Side-chain swaps in a minibinder against human azurocidin

Azurocidin target sequence: IVGGRKARPRQFPFLASIQNQGRHFCGGALIHARFVMTAASCFQSQNPGVSTVVLGAYDLRRRERQSRQTFSISSMSENGYDPQQNLNDLMLLQLDREANLTSSVTILPLPLQNATVEAGTRCQVAGWGSQRSGGRLSRFPRFVNVTVTPEDQCRPNNVCTGVLTRRGGICNGDGGTPLVCEGLAHGVASFSLGPCGRGPDFFTRVALFRDWIDGVLNNPGP

Starting binder sequence: MPRRIHLAYSYRELARILRAEPYVEIIFQDPETGEVVYFRRRGDKLTADKEYYLRKIKALLAAE

Folding the sequences together gives this model.
Amino acid sequence: IVGGRKARPRQFPFLASIQNQGRHFCGGALIHARFVMTAASCFQSQNPGVSTVVLGAYDLRRRERQSRQTFSISSMSENGYDPQQNLNDLMLLQLDREANLTSSVTILPLPLQNATVEAGTRCQVAGWGSQRSGGRLSRFPRFVNVTVTPEDQCRPNNVCTGVLTRRGGICNGDGGTPLVCEGLAHGVASFSLGPCGRGPDFFTRVALFRDWIDGVLNNPGP
Amino acid sequence: MPRRIHLAYSYRELARILRAEPYVEIIFQDPETGEVVYFRRRGDKLTADKEYYLRKIKALLAAE
């Protein structure tokens, strides 16, 4: 996260850290007791077989035995991800067991199918990503307020931010983190144009996928 | 088009999924070596990106 502030403990209890061998590489959101929503692009160069999902995390350098819950992935579901065009960059990770909901681990509500978010809407994005291009990951989650960009400066399948604000946004390690607008996960961090914080940031438009998401949640894998 | 990939962390899980699903994609992680193997089943055809593992799972499935 560029241009933000350090989060307080338990400020973003829906936030997931997706890790390879204990190293954070992407964010995500707990959307159901057994499902984390993230970006399909997170796994283009990462091995999901050695990946873990960590809920209730705050300090990436500490074990946090009282708040953390760690899961392996039992299935990965996507719907038409196109890595060449960065389209449909969305993935559902089925956890190996149900998460225990606590003050540190909560579910983030989703928008209804085809729900819109108007240009100028203030949203929040939070994550452990770098504070600048080429920087190290943040030890603690950071967050920044961002403003939804007019659709004519974006793509129909994305929610964009960072055109109306001069600084702030997602960076390396923030991929898959939710864009929260009016208490709902309207976006999933997909990609940025240019250096981190210089804009625009592209989030997958979650409302386009709500019926598919509900279908996956109602038909979990074995 | 929607797509689901299963993950297996043991030969028992891998065999169970392969027996249950005639059309499936699986990422297998060897519990001893950590090696990652991609399996695909399409009806009677079973393939993997690593031949050693393909032969090993075929032998395991045939033993039952």
């Amino acid at each position: 996260i560029v241009g933000g502030r350090k989060a307080r403990p338990r400020q973003f209890p829906f936030l997931a850290s997706i890790q390879n061998q204990g190293r954070h590489f992407c964010g995500g959101a707990l959307i159901h007791a057994r499902f984390v929503m993230t970006a399909a692009s997170c796994f283009q160069s990462q091995n999901p077989g050695v990946s873990t999902v960590v809920l209730g995390a705050y300090d990436l350098r500490r074990r946090e035995r009282q708040s953390r819950q760690t899961f392996s992935i039992s299935s990965m579901s996507e719907n038409g991800y196109d890595p060449q065009q960065n389209l449909n960059d969305l993935m559902l990770l089925q956890l190996d067991r149900e998460a225990n909901l606590t003050s540190s681990v909560t579910i983030l509500p989703l928008p209804l199918q085809n729900a819109t978010v108007e240009a100028g809407t203030r949203c929040q994005v939070a994550g452990w990503g770098s504070q600048r291009s080429g920087g190290r990951l943040s030890r603690f989650p950071r967050f920044v307020n961002v403003t939804v960009t007019p659709e004519d400066q974006c793509r129909p399948n994305n929610v964009c931010t960072g055109v109306l604000t001069r600084r702030g946004g997602i960076c390396n390690g923030d991929g898959g983190t939710p864009l929260v607008c009016e208490g709902l996960a309207h976006g999933v961090a997909s990609f940025s144009l240019g250096p981190c914080g210089r804009g625009p940031d592209f989030f997958t438009r979650v409302a386009l996928f709500r019926d598919w998401i509900d279908g996956v949640l109602n038909n979990p894998g074995p | 088009m929607p797509r689901r990939i299963h993950l297996a962390y043991s030969y028992r899980e891998l065999a169970r999924i392969l027996r249950a699903e005639p059309y499936v994609e699986i990422i297998f992680q060897d519990p001893e070596t950590g090696e990652v193997v991609y399996f695909r089943r399409r009806g009677d055809k079973l393939t993997a990106d690593k031949e050693y593992y393909l032969r090993k799972i075929k032998a395991l499935l045939a033993a039952e």

All structures and binding effects described here came from computation, and none was measured.

The first trial, Y9R/Q29K, left predicted binding essentially unchanged. In a binder loop, Tyr9 had rested against target Gly49, Ser72 and Ile73 and hydrogen-bonded to the Ile73 backbone. Arginine kept that bond and added one to the Gly49 backbone, but packed only against Gly49, while binder Leu7 also lost some packing. On the binder's second strand, Lys29 met target Val50 as glutamine had. The added bond may have offset the lost packing, and the starting design was retained.

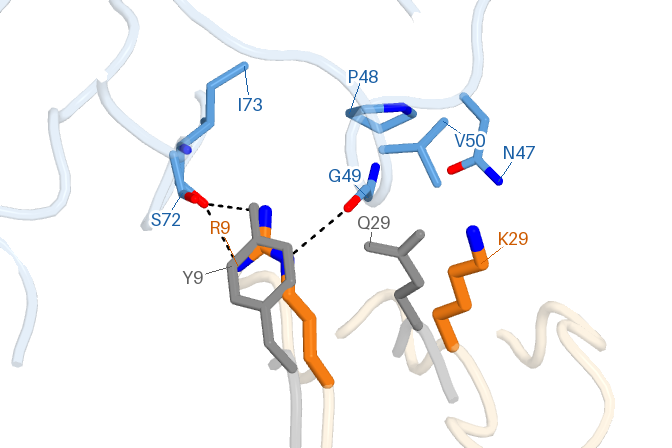
Y9R/Q29K beside target Gly49, Val50, Ser72 and Ile73, with old side chains in gray, new ones in orange and target residues in blue. Throughout, dashed lines are the polar contacts of just the one model drawn; the text follows the consensus of the predictions, so the two can differ.

Y9N/I27Y gave a poorer predicted binder than the starting design. It removed the Tyr9 ring and put a bulkier residue on the second strand, where Ile27 had touched target Pro48. The variant could not be placed reliably on the target, so either the lost ring or crowding near Pro48 might have been responsible.

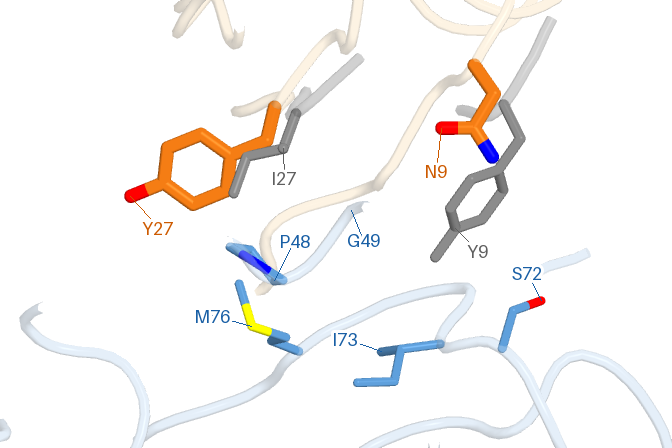
Y9N/I27Y with target Pro48, Gly49, Ser72 and Ile73.

P22R/Q29W was slightly inferior by the score. The binder's loop residue Pro22 had made no lasting contact with the target, whereas Gln29 had lain against target Val50. The new pose was too uncertain to show how tryptophan fitted there, and neither swap was kept.

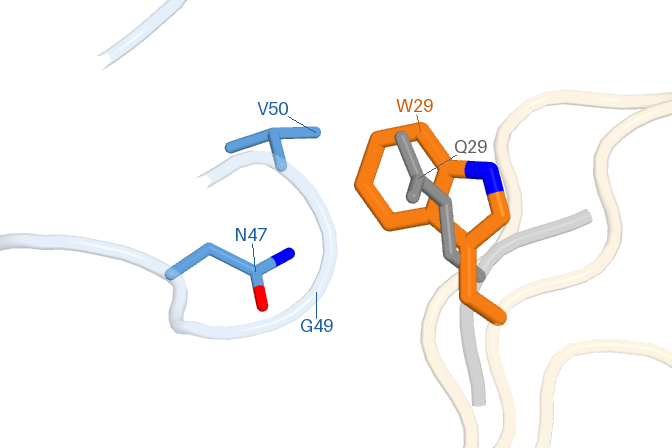
Q29W near target Asn47, Gly49 and Val50.

Q29K/V36L produced a large predicted gain and became the best design so far. On the binder's third strand, Val36 had reached only target Asn47, but leucine, one carbon longer, also covered Gly49 and Val50 in the same loop. Lys29 gave up glutamine's contact with Val50 and merely grazed Gly49. Broader nonpolar cover of this loop by Leu36 was the likelier explanation, although neither swap was tested alone.

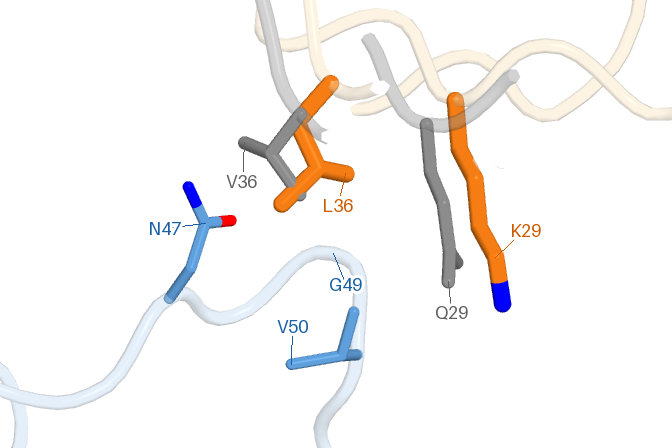
Q29K/V36L beside target Asn47, Gly49 and Val50.

With R4I/K29Y, predicted binding was far weaker than for that design. Arg4, on the binder's first strand, had packed against target Ser75 and hydrogen-bonded to Ser77 and the Asn219 backbone. An isoleucine side chain cannot make such bonds, which suggested one cause. No dependable pose emerged, however, and the tyrosine replacing the lightly engaged Lys29 could also have contributed.

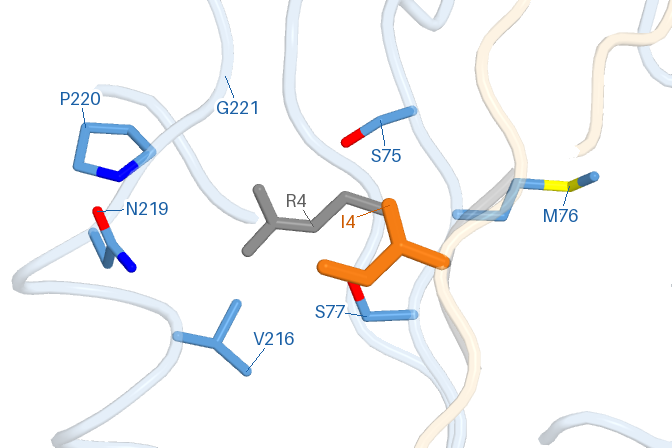
R4I among target Ser75, Ser77 and Asn219.

I5F/Y9I brought a large predicted loss. Binder Ile5 had paired its backbone with that of target Met76 and packed against the same residue. Phenylalanine may have been too bulky there, while isoleucine at position 9 offered neither a ring nor a polar group for the target's Ile73 backbone. The model settled on no trustworthy arrangement, leaving the two effects unresolved.

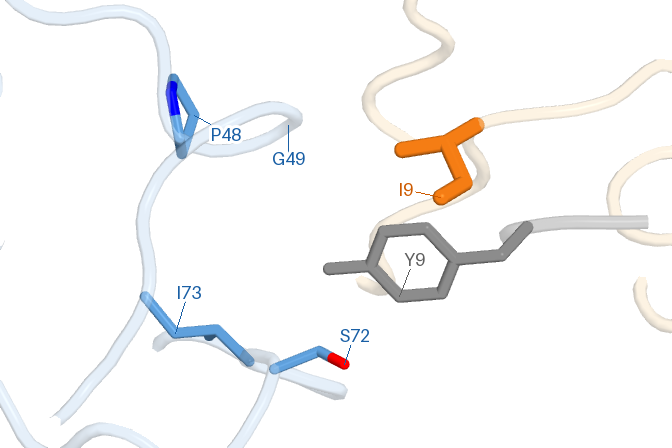
Y9I with target Gly49, Ser72 and Ile73.

R3Y/Y9G made a much poorer predicted binder. Arg3, on the binder's first strand, had held target Glu78 through both a backbone hydrogen bond and a salt bridge. Tyrosine removed the positive charge, and glycine stripped position 9 of its side chain. Either loss could have mattered, but the complex was too uncertain to interpret.

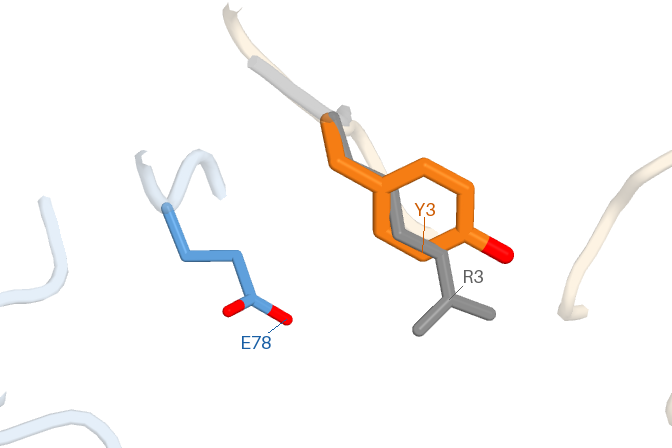
R3Y next to target Glu78.

The single swap L7I strengthened predicted binding and was carried forward. Like leucine, isoleucine sat against target Pro48, Ile73, Ser74 and Ser75 and shared a backbone hydrogen bond with Ser74, so the contacts did not explain the gain. Side chains branched at the beta carbon tend to favor extended backbones, and Ile7 may have steadied the binder's first strand where it paired with the target.

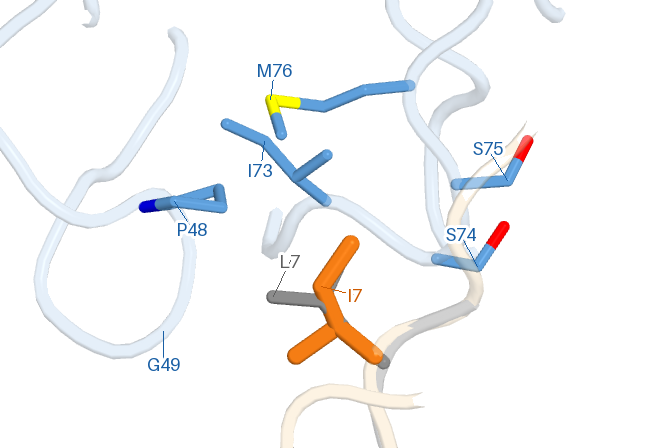
L7I among target Pro48, Ile73, Ser74 and Ser75.

Y9H/R16I was inferior by the score to the design carrying Ile7. Histidine preserved the hydrogen bond to the target's Ile73 backbone and the contacts with Gly49 and Ser72, but its smaller ring no longer packed against Ile73. In the binder's helix, Ile16 lost arginine's faint contact with target Pro222. Binder His6 also left Pro222, although Lys29 came to rest on target Val50. Thinner packing at either site could have accounted for the decline.

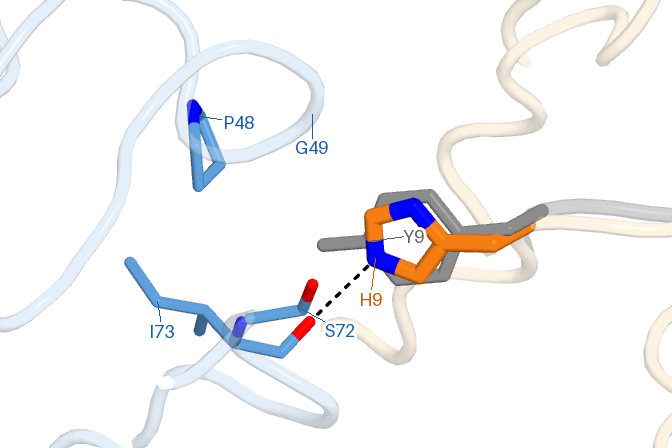
Y9H beside target Gly49, Ser72 and Ile73.

Under I5M/H6S, the modelled interface deteriorated sharply. Methionine retained both the backbone bond and the packing with target Met76, whereas serine lost histidine's contact with target Pro222 and only brushed Ser74 and Ser75. Along the same stretch, the hydrogen bonds from binder Met1 to target Gly80 and from binder Arg4 to target Ser77 disappeared, and new contacts with target Gly221 and Asn47 did not compensate. Loss of the ring at position 6 and loss of beta branching at position 5 were both plausible causes.

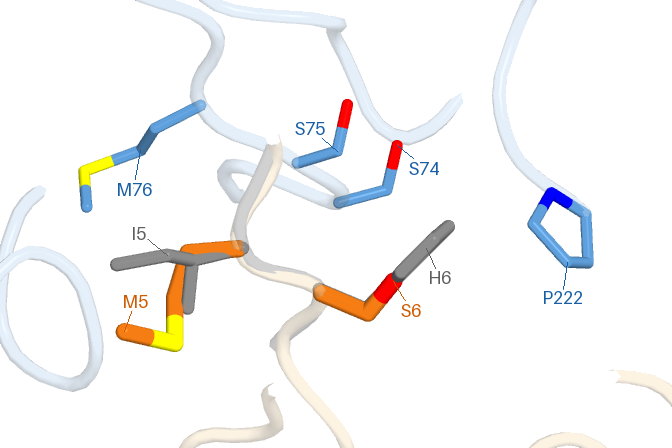
I5M/H6S with target Ser74, Ser75, Met76 and Pro222.

L36I on its own weakened predicted binding. Isoleucine still touched target Gly49 and Val50 but missed Asn47. Because the two side chains are equal in size and similarly nonpolar, the result pointed to shape: leucine branches farther from the backbone, which apparently let it span this target loop. Leu36 stayed.

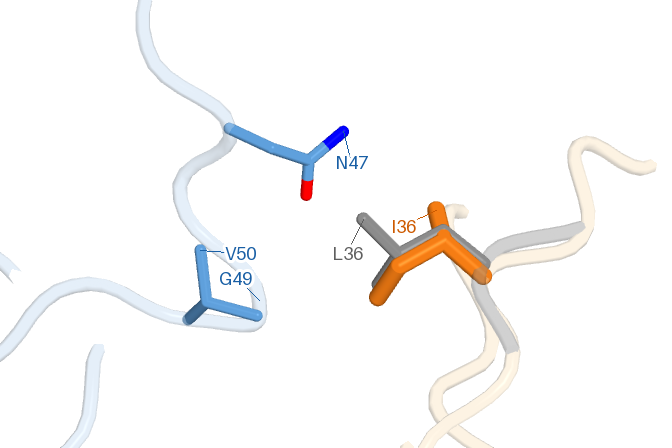
L36I near target Asn47, Gly49 and Val50.

R3Y/I7M was far inferior by the score. It removed the charge that had paired with target Glu78 and put a flexible, unbranched chain where Ile7 had nestled between target Pro48 and the strand around Ser74. The resulting placement was unreliable, so the loss could not be assigned to either swap.

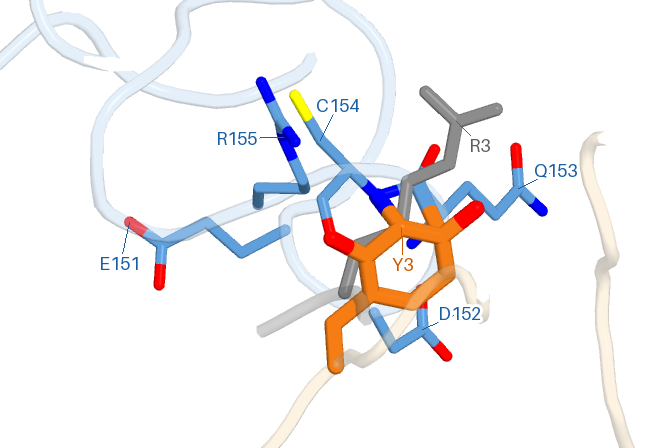
R3Y with the old binder laid onto the new pose, near target Glu151 through Arg155.

R3Q/E21I led to a steep predicted loss. Glutamine kept the backbone bond to target Glu78 but could not form the salt bridge. Ile21, in a binder loop, packed against target Pro222, which glutamate had only skimmed. Meanwhile binder Met1 lost its bond to target Gly80, and Ile7 its packing against target Ser74. Every replacement of Arg3 had fared badly, suggesting that its charge mattered, though each had come with a second swap.

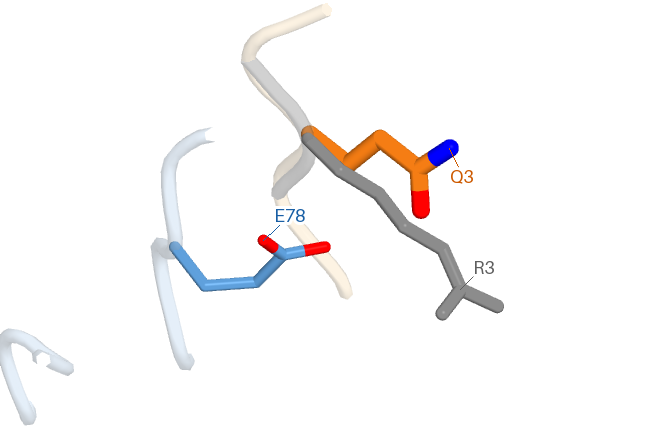
R3Q next to target Glu78.

M1G/H6W yielded a better predicted binder, which became the best design so far. Glycine kept methionine's bond to target Gly80, an interaction that needed only the backbone. Where histidine had touched just target Pro222, tryptophan's larger ring system spread across Ser75, Gly221 and Pro222. Binder Arg4 also changed partners, hydrogen-bonding to target Ser75 and Gln94 in place of Ser77. A broad aromatic face suits flat glycine and proline surfaces, making Trp6 a plausible but unproven source of the gain.

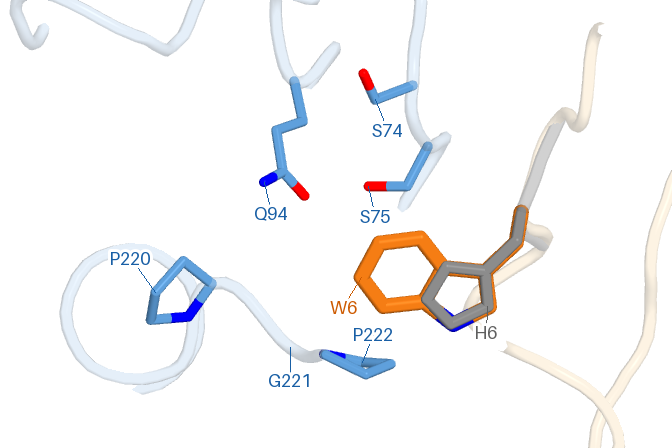
H6W among target Ser75, Gln94, Gly221 and Pro222.

G1M/W6F was about level with that design by the score and was not adopted. Phenylalanine covered the same target residues as tryptophan, and the restored methionine kept the backbone bond to Gly80. Binder Arg4 and Ile17 picked up contacts with target Pro220 and Pro222, respectively. The tie suggested that either ring served better than histidine at position 6, and that the side chain at position 1 mattered little.

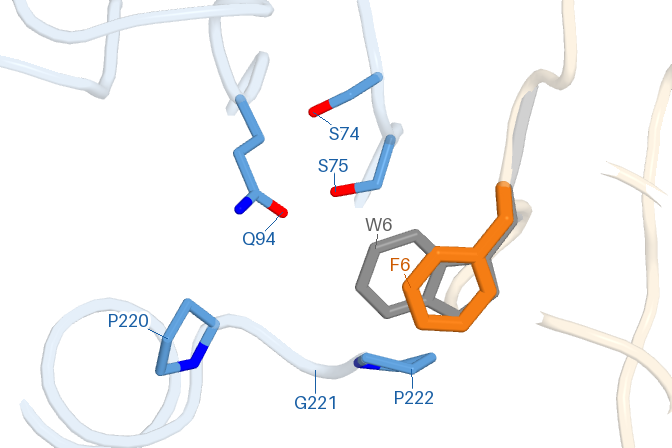
W6F with target Ser75, Pro220, Gly221 and Pro222.

P2A/E21V caused a slight predicted loss and was set aside. Binder Pro2 had lain against target Asn79 and Trp212, but alanine reached only Asn79, giving up the kind of contact that proline readily makes with aromatic rings. Binder Gly1 also lost its bond to target Gly80, and Leu36 its contact with target Val50. Val21 packed against target Pro222, but as with isoleucine there, the added contact came with no net benefit.

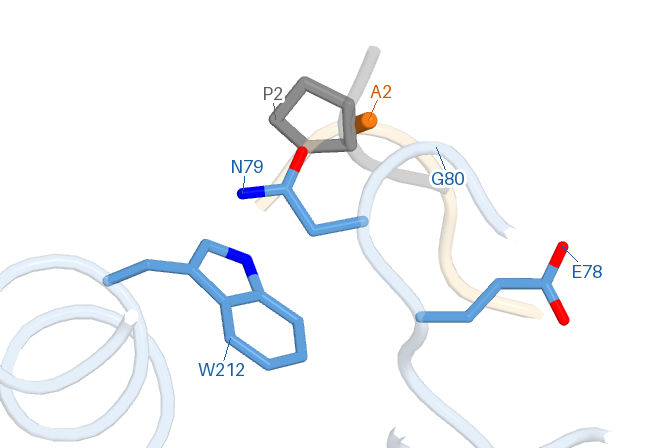
P2A beside target Asn79, Gly80 and Trp212.

The best design overall carried M1G/H6W/L7I/Q29K/V36L. It was a far better predicted binder than the starting design, and its interface was modelled with confidence.

Final binder sequence: GPRRIWIAYSYRELARILRAEPYVEIIFKDPETGELVYFRRRGDKLTADKEYYLRKIKALLAAE

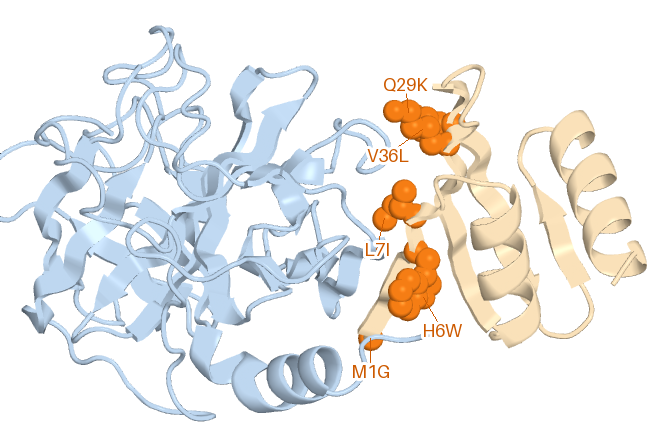
The whole final complex, with azurocidin in pale blue, the binder in pale orange and the side chains that differ from the start as orange spheres.

The predictions favored a binder whose first strand paired with the target, with backbone hydrogen bonds from binder positions 1, 3, 5 and 7 to target Gly80, Glu78, Met76 and Ser74. Along that strand they favored proline at 2 against target Trp212, arginine at 4 as a hydrogen-bond donor, isoleucine at 5 and 7, and tryptophan or phenylalanine at 6 over target Gly221 and Pro222. Arginine was also preferred at 3, beside target Glu78, although its salt bridge was not evident in the final model. Around the target loop from Asn47 to Val50, the favored binder residues were Ile27, Leu36 and Tyr9, the last also bonding to the target's Ile73 backbone, a role arginine appeared able to fill.

Only the preferences for isoleucine at 7 and leucine at 36 rested on single swaps, and together they showed that the better isomer depended on the site. With less certainty, the paired swaps argued against removing the arginines at 3 and 4, replacing Ile5, shrinking positions 2 or 6, or putting a shorter side chain at 9 or a bulky aromatic one at 27 or 29.